Mutating a minibinder against a flavodoxin domain

The target, a flavodoxin domain-containing protein from Bdellovibrionales, possibly just one domain of it: MADILIVYRTKNGQTEKIANDIANHFQRMGHWTDLYNSEQSVLISKGEYDAIIVGGPVYLGSFPRTLRRWVRRNHEALKSVPTAFFSVCLGVLQKDPKVQAEERKIVQDFFATTKWVPQQWTIFPGALLYSQYNWLTKIIMKRIARKAGAPTDFSKDYEYTNWQEVRHFSETFGQRLETKSHSPHLN

The starting binder, 66 residues long: MIIINARTPAEALAKLGIDPDDPDVEIIELPPIDPDLRSYRAATKEGVYRLRLYKDGTVEVRYAPR

Predicted starting complex, target first:
């Protein structure tokens, strides 16, 4: 049993949905799992959690400023425990190697600018949740969707997240935690 | 882990011996992991309390010293 923190920022709710799925995975395994929205400026104490997962959406080529600020402020906590990161974006739906490399670079630039590198990270496809967008967001997302070859029918919501990939991410991180707790006692 | 009975985070903290009106106590609500509970983090000078308040009045408590 471990105390796990999942820190996220969400624009349209899909990142929050993924964070909840990850949290529920670890809850079902018997861990104490907390969710934290990085819009709140809170300093996590060293030793408060045994592991930290950070996630956020890519919006207009970058991660939200509040997520970046939280990571920079919480270096001591993040460096003291096993950590993971997940990015959520629509751009990864484009199979063009140049687009795939760009999406990875956005994440690696986030690590460079926050001076924090997790033990594992991934990029999840997101969703087009037109029903939750205001009119300005609909215009912006429709343009993005057309460039990506995704649907533009405002009457529908489209989810591209592969939940098996999310589960695999959680399982891989969970195994890392188990390996540390199973250290042999040759002392 | 401690289990107590309380209906609010302030009541829970009071039962743990923490004055919820102390200006050095910072209480925030966290997104819940389950719709049937509410989660709070209360930072004090000595440490941090993490609380899960269930609808039946059960509160699960975690404490980490600073």
């Amino acid at each position: 049993m471990a105390d796990i923190l999942i820190v996220y920022r969400t624009k349209n709710g899909q990142t929050e949905k993924i964070a909840n799925d990850i949290a529920n995975h670890f809850q079902r395994m018997g861990h104490w799992t907390d969710l934290y929205n990085s819009e709140q400026s809170v300093l996590i104490s060293k030793g408060e959690y045994d592991a930290i997962i950070v996630g956020g959406p890519v919006y207009l080529g970058s991660f939200p400023r509040t997520l970046r600020r939280w990571v920079r402020r919480n270096h001591e906590a993040l460096k003291s425990v096993p950590t993971a990161f997940f990015s959520v974006c629509l751009g990864v739906l484009q199979k063009d190697p140049k687009v795939q490399a760009e999406e990875r670079k956005i994440v690696q630039d986030f690590f460079a600018t926050t001076k924090w590198v997790p033990q594992q990270w991934t990029i999840f496809p997101g969703a087009l949740l037109y029903s939750q967008y205001n009119w300005l967001t609909k215009i912006i997302m429709k343009r993005i969707a057309r460039k990506a070859g995704a649907p533009t029918d405002f009457s529908k919501d489209y989810e591209y997240t592969n939940w098996q990939e999310v589960r695999h991410f959680s399982e891989t991180f969970g195994q890392r935690l188990e390996t540390k707790s199973h250290s042999p006692h040759l002392n | 882990m401690i289990i107590i009975n309380a209906r609010t985070p302030a009541e829970a903290l009071a039962k743990l011996g923490i004055d919820p009106d102390d200006p050095d106590v910072e209480i925030i609500e966290l997104p819940p992991i389950d719709p049937d509970l509410r989660s709070y983090r209360a930072a004090t000078k000595e440490g941090v309390y993490r609380l899960r308040l269930y609808k039946d009045g059960t509160v699960e408590v975690r404490y980490a010293p600073r």

The binder lies along a target strand running from Trp32 to Asn37, between a helix carrying Ala23 and Gln27 and a loop spanning Val42 to Tyr49. Target Asp3, Asp34 and Glu48 give this surface negative charge, while Trp32, Leu35, Tyr36 and Val42 offer hydrophobic packing. Every structure and binding outcome here is computed, and none is measured. Each candidate mutates the working design, the best binder so far, and is compared with it.

The first candidate changes arginine 52 to tryptophan and glutamate 60 to threonine. Both original residues rest on target Trp32, and Arg52 also hydrogen-bonds to Gln27 and the Thr33 backbone and forms a salt bridge with Asp34. Computed against the starting design, the pair is negative for binding and is dropped. No reliable pose emerges. A bulky ring may fit poorly among these polar partners, though either mutation could be responsible.

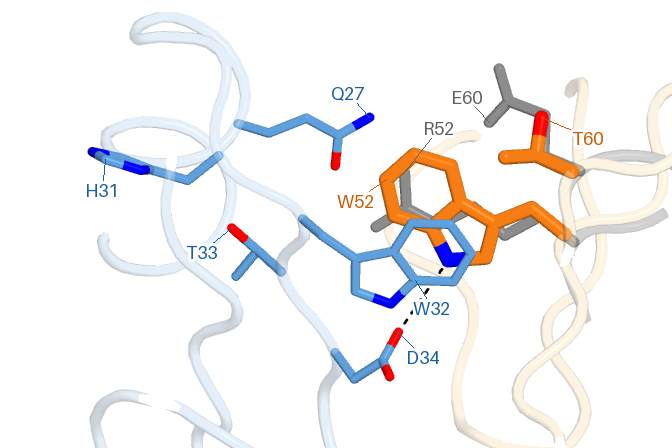
Arginine 52 to tryptophan and glutamate 60 to threonine near target Gln27, Trp32 and Asp34, with old side chains gray, new ones orange and target residues blue. Only one of the repeated predictions is pictured each time, with dashes for its possible hydrogen bonds; the text follows the consensus of the predictions, so the two can differ.

Next come aspartate 34 to serine, at a loop position with no stable contact, and alanine 64 to lysine, where the alanine touches target Glu48. Together they produce a predicted gain in binding and become part of the working design. Lys64 still meets Glu48 and adds a salt bridge to target Asp3, while Ser34 finds no steady partner. Removing an acid and adding a base probably suits this acidic surface.

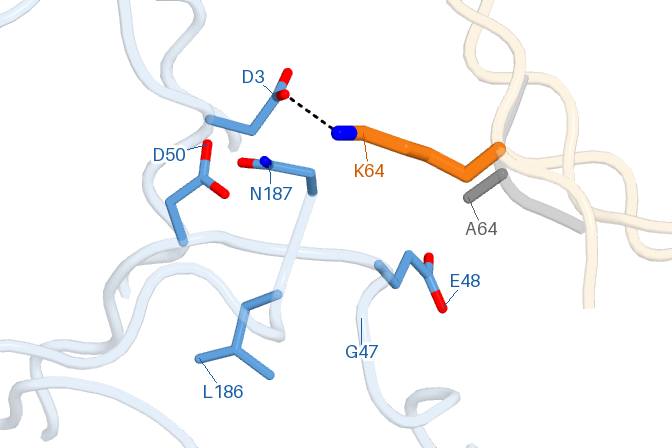
Alanine 64 to lysine, with target Asp3, Gly47 and Glu48.

Proline 31 to threonine replaces a loop residue that sits against target Tyr8 and Leu35. Its predicted effect is to improve binding, and it is kept. Thr31 preserves that packing, hydrogen-bonds to Tyr8 and makes a backbone-to-backbone hydrogen bond with Leu35. Proline has neither a hydroxyl nor a backbone NH, so the gain likely comes from these new ways to engage the target strand.

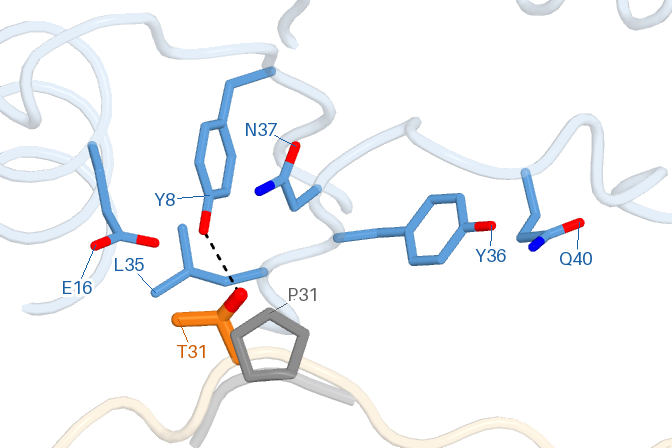
Proline 31 to threonine, with target Tyr8, Leu35 and Tyr36.

One candidate combines isoleucine 28 to serine, isoleucine 33 to valine, arginine 41 to aspartate and arginine 66 to asparagine. On the target, Ile28 covers Tyr36 and Val42, Ile33 meets Asn24 and Gln27, Arg41 engages the Leu43 backbone, Ile44 and Glu48, and Arg66 hydrogen-bonds to Ser45. The computed result is strongly negative for binding, and the set is discarded. The binder has no dependable placement. Plausibly, serine gives up hydrophobic packing while Asp41 repels target Glu48.

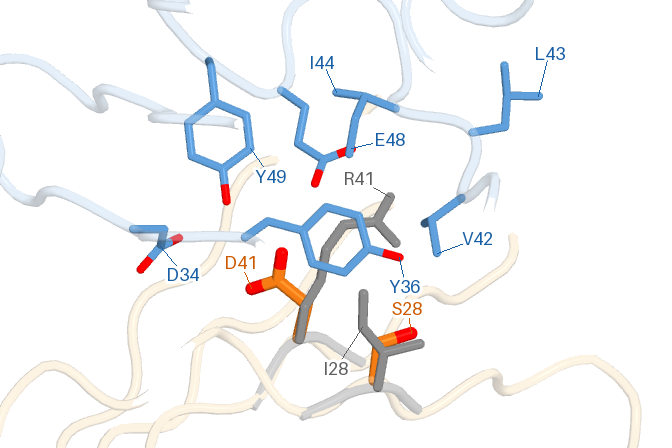
Arginine 41 to aspartate and isoleucine 28 to serine, laid onto the earlier design's pose beside target Tyr36, Val42 and Glu48.

Valine 48 to alanine trims a side chain that leans on target Glu48. It produces no net change in predicted binding, so valine stays. Alanine still reaches Glu48, suggesting that valine's extra methyl groups contribute little.

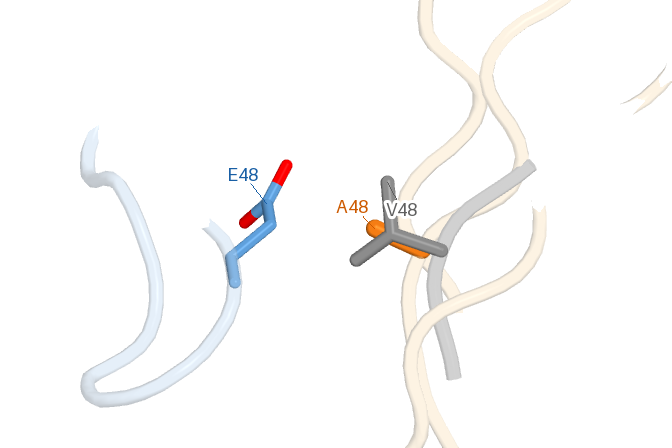
Valine 48 to alanine, with target Glu48.

Arginine 52 to histidine alters the residue touching target Gln27, Trp32 and the Thr33 backbone. It does essentially nothing to predicted binding and is not adopted. His52 keeps the Trp32 and Thr33 contacts and hydrogen-bonds to Trp32 and Asp34, but the Gln27 bond goes, as does binder Lys64's salt bridge to Asp3. The gains and losses seem to cancel.

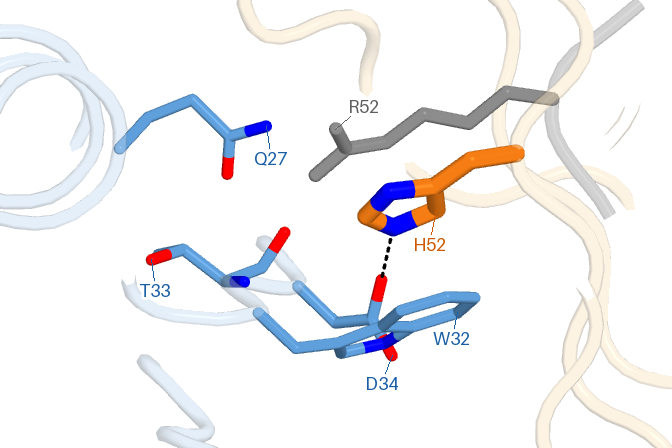
Arginine 52 to histidine, with target Gln27, Trp32, Thr33 and Asp34.

Another candidate carries leucine 30 to arginine, valine 48 to isoleucine, arginine 50 to lysine and lysine 64 to tyrosine. Leu30 lies on target Asp34 and Tyr36, Val48 on Glu48, and Lys64 pairs with Asp3. Arg50 bridges target Asp3 and Asp34, lies against Trp32 and Tyr49, and bonds to the Glu48 backbone. The modelled outcome is a large drop in binding, and the set is rejected. No trustworthy pose remains to inspect. Lysine may be unable to reproduce arginine's spread of hydrogen bonds, but the other mutations could matter as much.

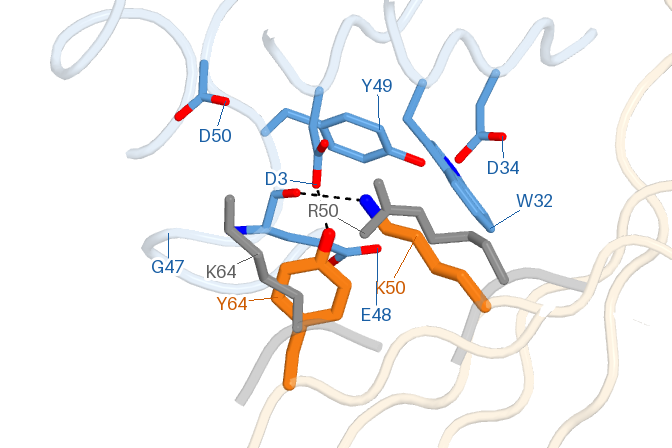
Arginine 50 to lysine and lysine 64 to tyrosine, with target Asp3, Trp32, Asp34 and Glu48.

Threonine 8 to serine, at a position without a steady target contact, accompanies another try of arginine 52 to histidine, beside target Gln27, Trp32 and Thr33. The pair produces no net change in computed binding and is set aside. His52 repeats its earlier contacts and Ser8 makes none, so the same trade appears to be at work.

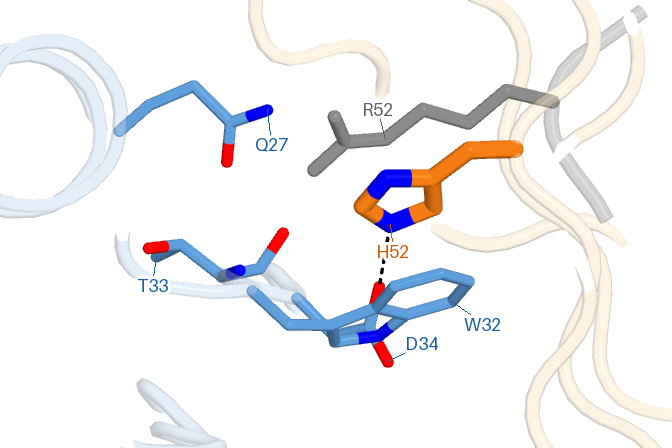
Arginine 52 to histidine beside target Gln27, Trp32, Thr33 and Asp34.

Arginine 41 to isoleucine, valine 48 to isoleucine and arginine 62 to glutamate come together. Arg41 holds the target's Leu43 backbone and Glu48, Val48 touches Glu48, and Arg62 pairs with Asp3 while lying on Trp32. This variant reduces predicted binding sharply and is dropped. Ile48 still meets Glu48, but Ile41 only grazes the target, and Glu62 puts negative charge next to Asp3. Losing both arginines' salt bridges and adding repulsion is the likely cost.

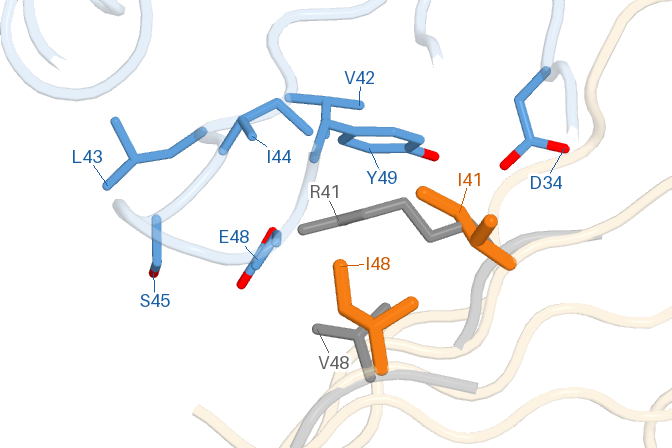
Arginine 41 to isoleucine and valine 48 to isoleucine, with target Leu43, Glu48 and Tyr49.

The next candidate has arginine 41 to lysine, valine 48 to alanine and arginine 66 to lysine. The original residues all face the target loop, at Leu43, Ile44, Ser45 and Glu48. Computed against the working design, it is strongly negative for binding and is not kept. Lys41 retains the backbone bond and salt bridge but loses Ile44, Ala48 and Lys66 hardly reach the target, and binder Ile28 leaves Tyr36. Several small losses may add up, although the contacts do not fully explain so large a fall.

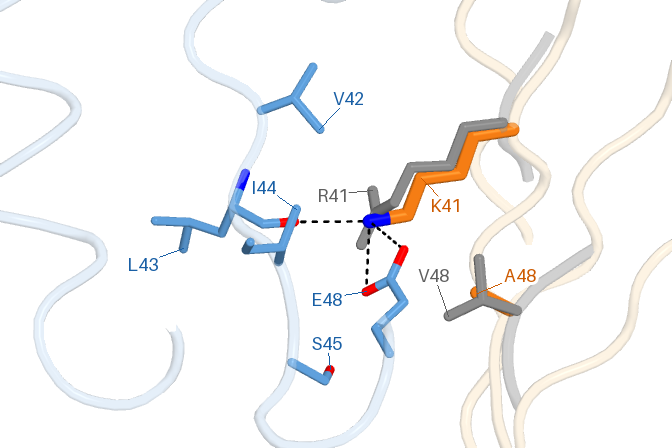
Arginine 41 to lysine and valine 48 to alanine, with target Leu43, Ile44 and Glu48.

Threonine 8 to serine now appears alone, again where the binder has no stable contact. It leaves predicted binding about the same, and threonine stays. Serine makes no contact either, so the interface probably never senses the missing methyl group.

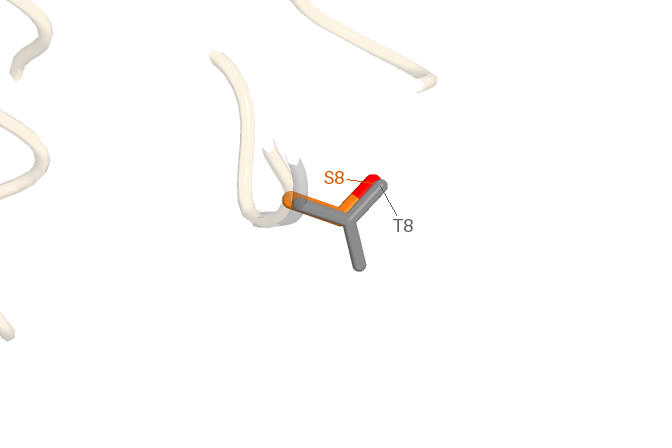
Threonine 8 to serine, with no target residue near enough to draw.

Leucine 37 to histidine and aspartate 56 to asparagine, both at positions lacking steady contacts, join arginine 52 to histidine, where arginine meets target Gln27, Trp32 and Thr33. The trio improves predicted binding and becomes the working design. His52 lies on Trp32 and hydrogen-bonds to Asp34, His37 brushes Gln27, and Asn56 has no partner. Binder Ile33 gains packing on target Asn24, Thr33 and Asp34. Since His52 alone was neutral, its companions probably matter, perhaps through the removal of a negative charge.

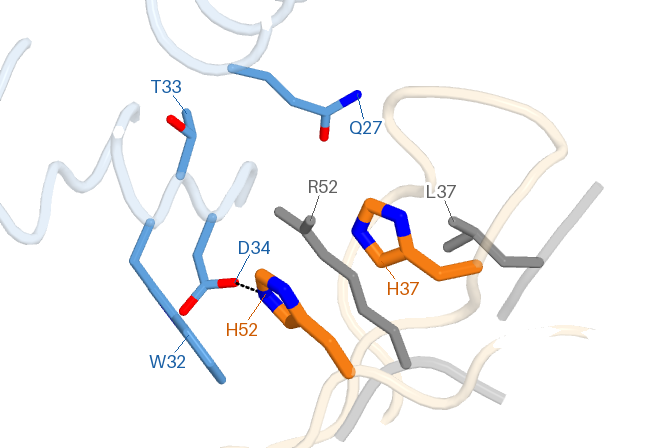
Arginine 52 to histidine and leucine 37 to histidine, with target Gln27, Trp32 and Asp34.

Then come threonine 31 to proline, aspartate 36 to histidine, arginine 41 to glutamine and arginine 50 to lysine. Thr31 bonds to target Tyr8 and Leu35, and binder Asp36 has no steady partner. Arg41 grips the Leu43 backbone and Glu48, while Arg50 reaches Asp3, Asp34 and Glu48. The modelled result is strongly negative for binding, and none is retained. Pro31 packs without hydrogen bonds, His36 makes no contact, Gln41 scarcely touches the loop, and Lys50 packs without salt bridges. The interface probably suffers from shedding so many polar anchors at once.

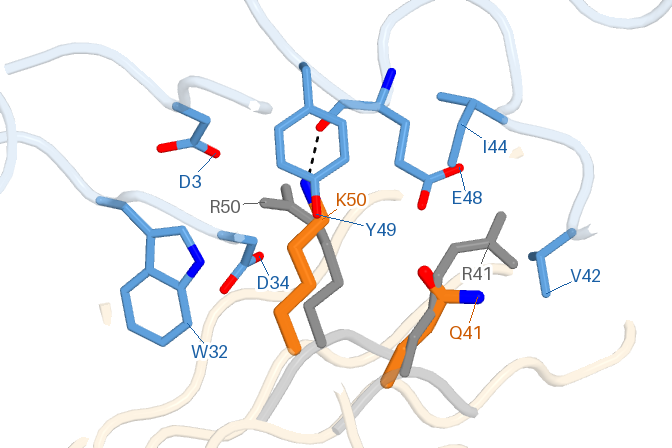
Arginine 50 to lysine and arginine 41 to glutamine, with target Asp3, Asp34 and Glu48.

A further candidate combines leucine 30 to tryptophan, arginine 41 to tyrosine, valine 48 to asparagine and glutamate 60 to lysine. Leu30 touches target Asp34 and Tyr36, Arg41 the loop from Leu43 to Glu48, Val48 Glu48, and Glu60 Trp32. They produce a large predicted loss in binding and are discarded. Trp30 spreads to target Val42, Ile44 and Tyr49, Tyr41 and Asn48 hydrogen-bond to Glu48 and Ser45 respectively, and Lys60 stays on Trp32. Yet position 41 loses its salt bridge and backbone bond, and binder Ile28 leaves Tyr36. The new contacts apparently cannot replace those displaced.

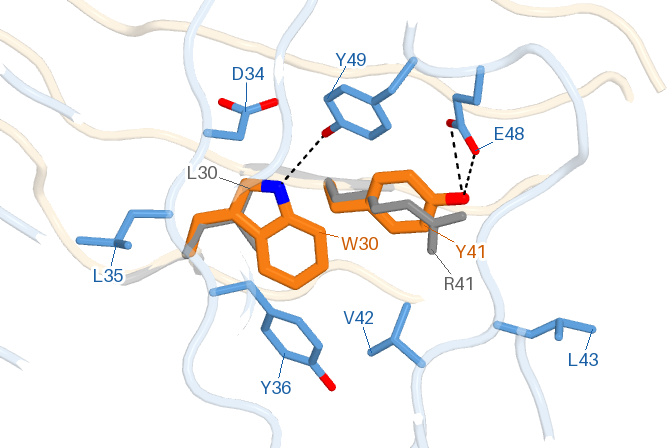
Leucine 30 to tryptophan and arginine 41 to tyrosine, with target Tyr36, Val42, Glu48 and Tyr49.

Isoleucine 2 to lysine, glutamate 46 to aspartate and threonine 58 to isoleucine alter residues with no stable target contact. With them comes arginine 62 to lysine, where arginine pairs with target Asp3 and lies on Trp32. The variant improves computed binding and is carried forward. Lys62 keeps both contacts, and the other three still make none. Binder Met1 gains Trp32, while Arg50 loses its bridge to Asp34. These shifts do not clearly explain the gain.

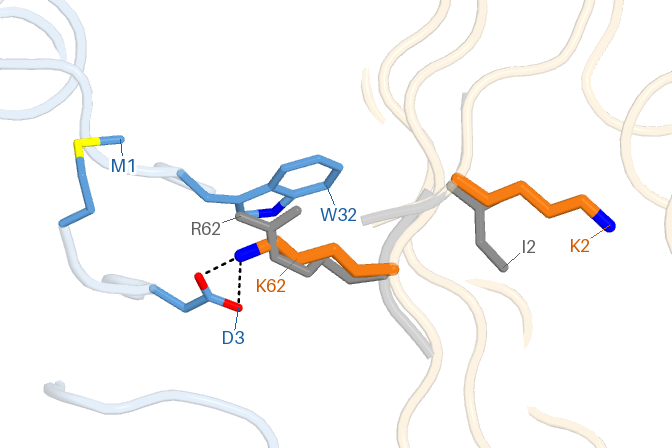
Arginine 62 to lysine and isoleucine 2 to lysine, with target Met1, Asp3 and Trp32.

Histidine 37 to arginine and valine 48 to isoleucine replace residues that brush target Gln27 and rest on Glu48, respectively. The computed outcome is flat for binding, so the working design stands. Arg37 hydrogen-bonds to target Gln27 and the Thr33 backbone, but binder Ile33 and Ser34 lose Gln27, and Ile48 only skims the loop. Arginine seems to take over a partner that was already engaged.

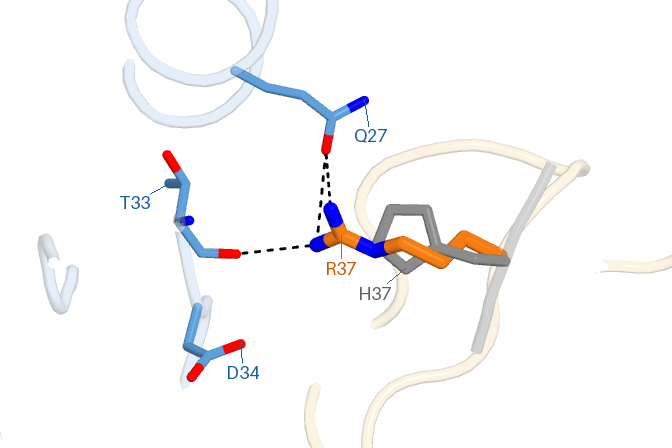
Histidine 37 to arginine, with target Gln27, Thr33 and Asp34.

Isoleucine 28 to valine, isoleucine 33 to asparagine and arginine 50 to serine are tried together. Ile28 covers target Tyr36 and Val42, Ile33 nestles between the Ala23 helix and the Leu35 strand, and Arg50 contacts Asp3, Trp32, Glu48 and Tyr49. They produce a predicted loss in binding and are dropped. Val28 misses Tyr36, Asn33 trades some packing for hydrogen bonds to Gln27 and the Thr33 backbone, and Ser50 keeps only Trp32. Thinner packing and the lost Asp3 bridge are plausible causes.

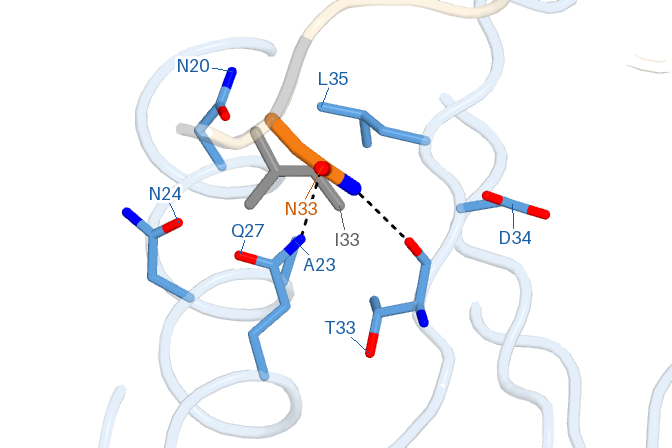
Isoleucine 33 to asparagine, with target Ala23, Asn24, Gln27, Thr33 and Leu35.

Lysine 62 to tryptophan replaces a side chain that lies on target Trp32 and forms a salt bridge with Asp3. It reduces predicted binding greatly, and lysine stays. Trp62 touches only Trp32, which binder Met1 no longer reaches. Binder Lys64 picks up Asp3, apparently without compensating. This position seems to need a slender, positively charged side chain.

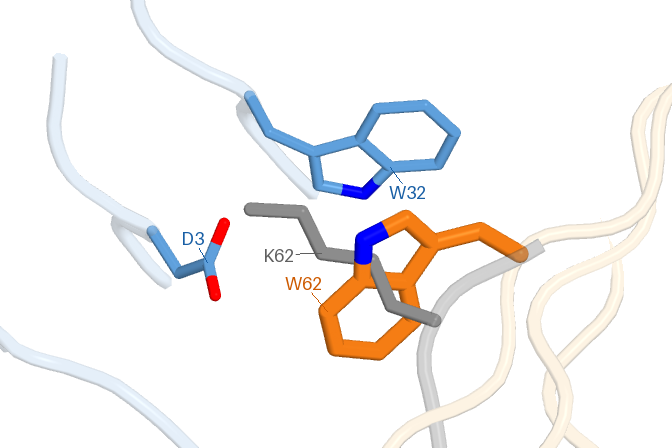
Lysine 62 to tryptophan, with target Asp3 and Trp32.

The best design overall is therefore the working design that gained Lys62. It carries Lys2, Thr31, Ser34, His37, Asp46, His52, Asn56, Ile58, Lys62 and Lys64. It is predicted to bind far better than the start, with a confidently modelled interface.

Its sequence: MKIINARTPAEALAKLGIDPDDPDVEIIELTPISPDHRSYRAATKDGVYRLHLYKNGIVEVKYKPR

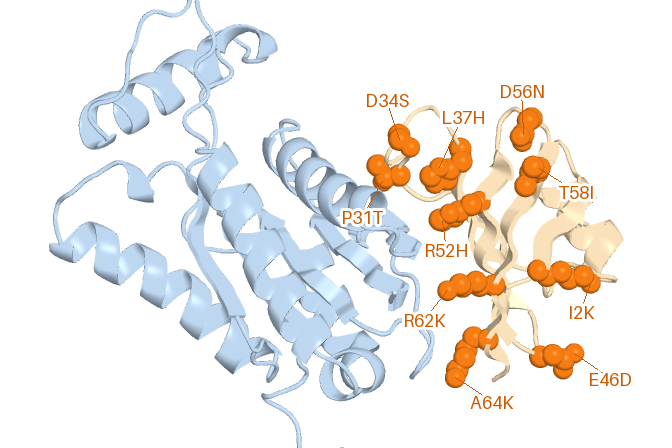
The whole final complex, with the target pale blue, the binder pale orange and side chains that differ from the start as orange spheres.

For this target, the predictions favor positive charge facing the acidic residues. That means arginine or lysine at binder position 62 beside target Asp3 and Trp32, arginine at 50 between Asp3 and Tyr49, and arginine at 41 against Leu43 and Glu48, with Lys64 nearby. Every candidate replacing Arg41 or Arg50 fares worse, even with lysine, though each also carries other mutations.

Along the target strand, they favor threonine at binder position 31 for its hydrogen bonds to Tyr8 and Leu35, a preference supported by a single mutation. Less directly, they favor medium-sized hydrophobic residues around it: Ile28 and Leu30 on target Tyr36, and Ile33 between helix and strand. Binder position 52 accepts histidine or arginine against Trp32, and position 48 tolerates modest changes in size. The predictions argue against tryptophan at 62 and, more tentatively, against acids at 41 or 62, bulky rings at 30 or 52, and shrinking Ile28.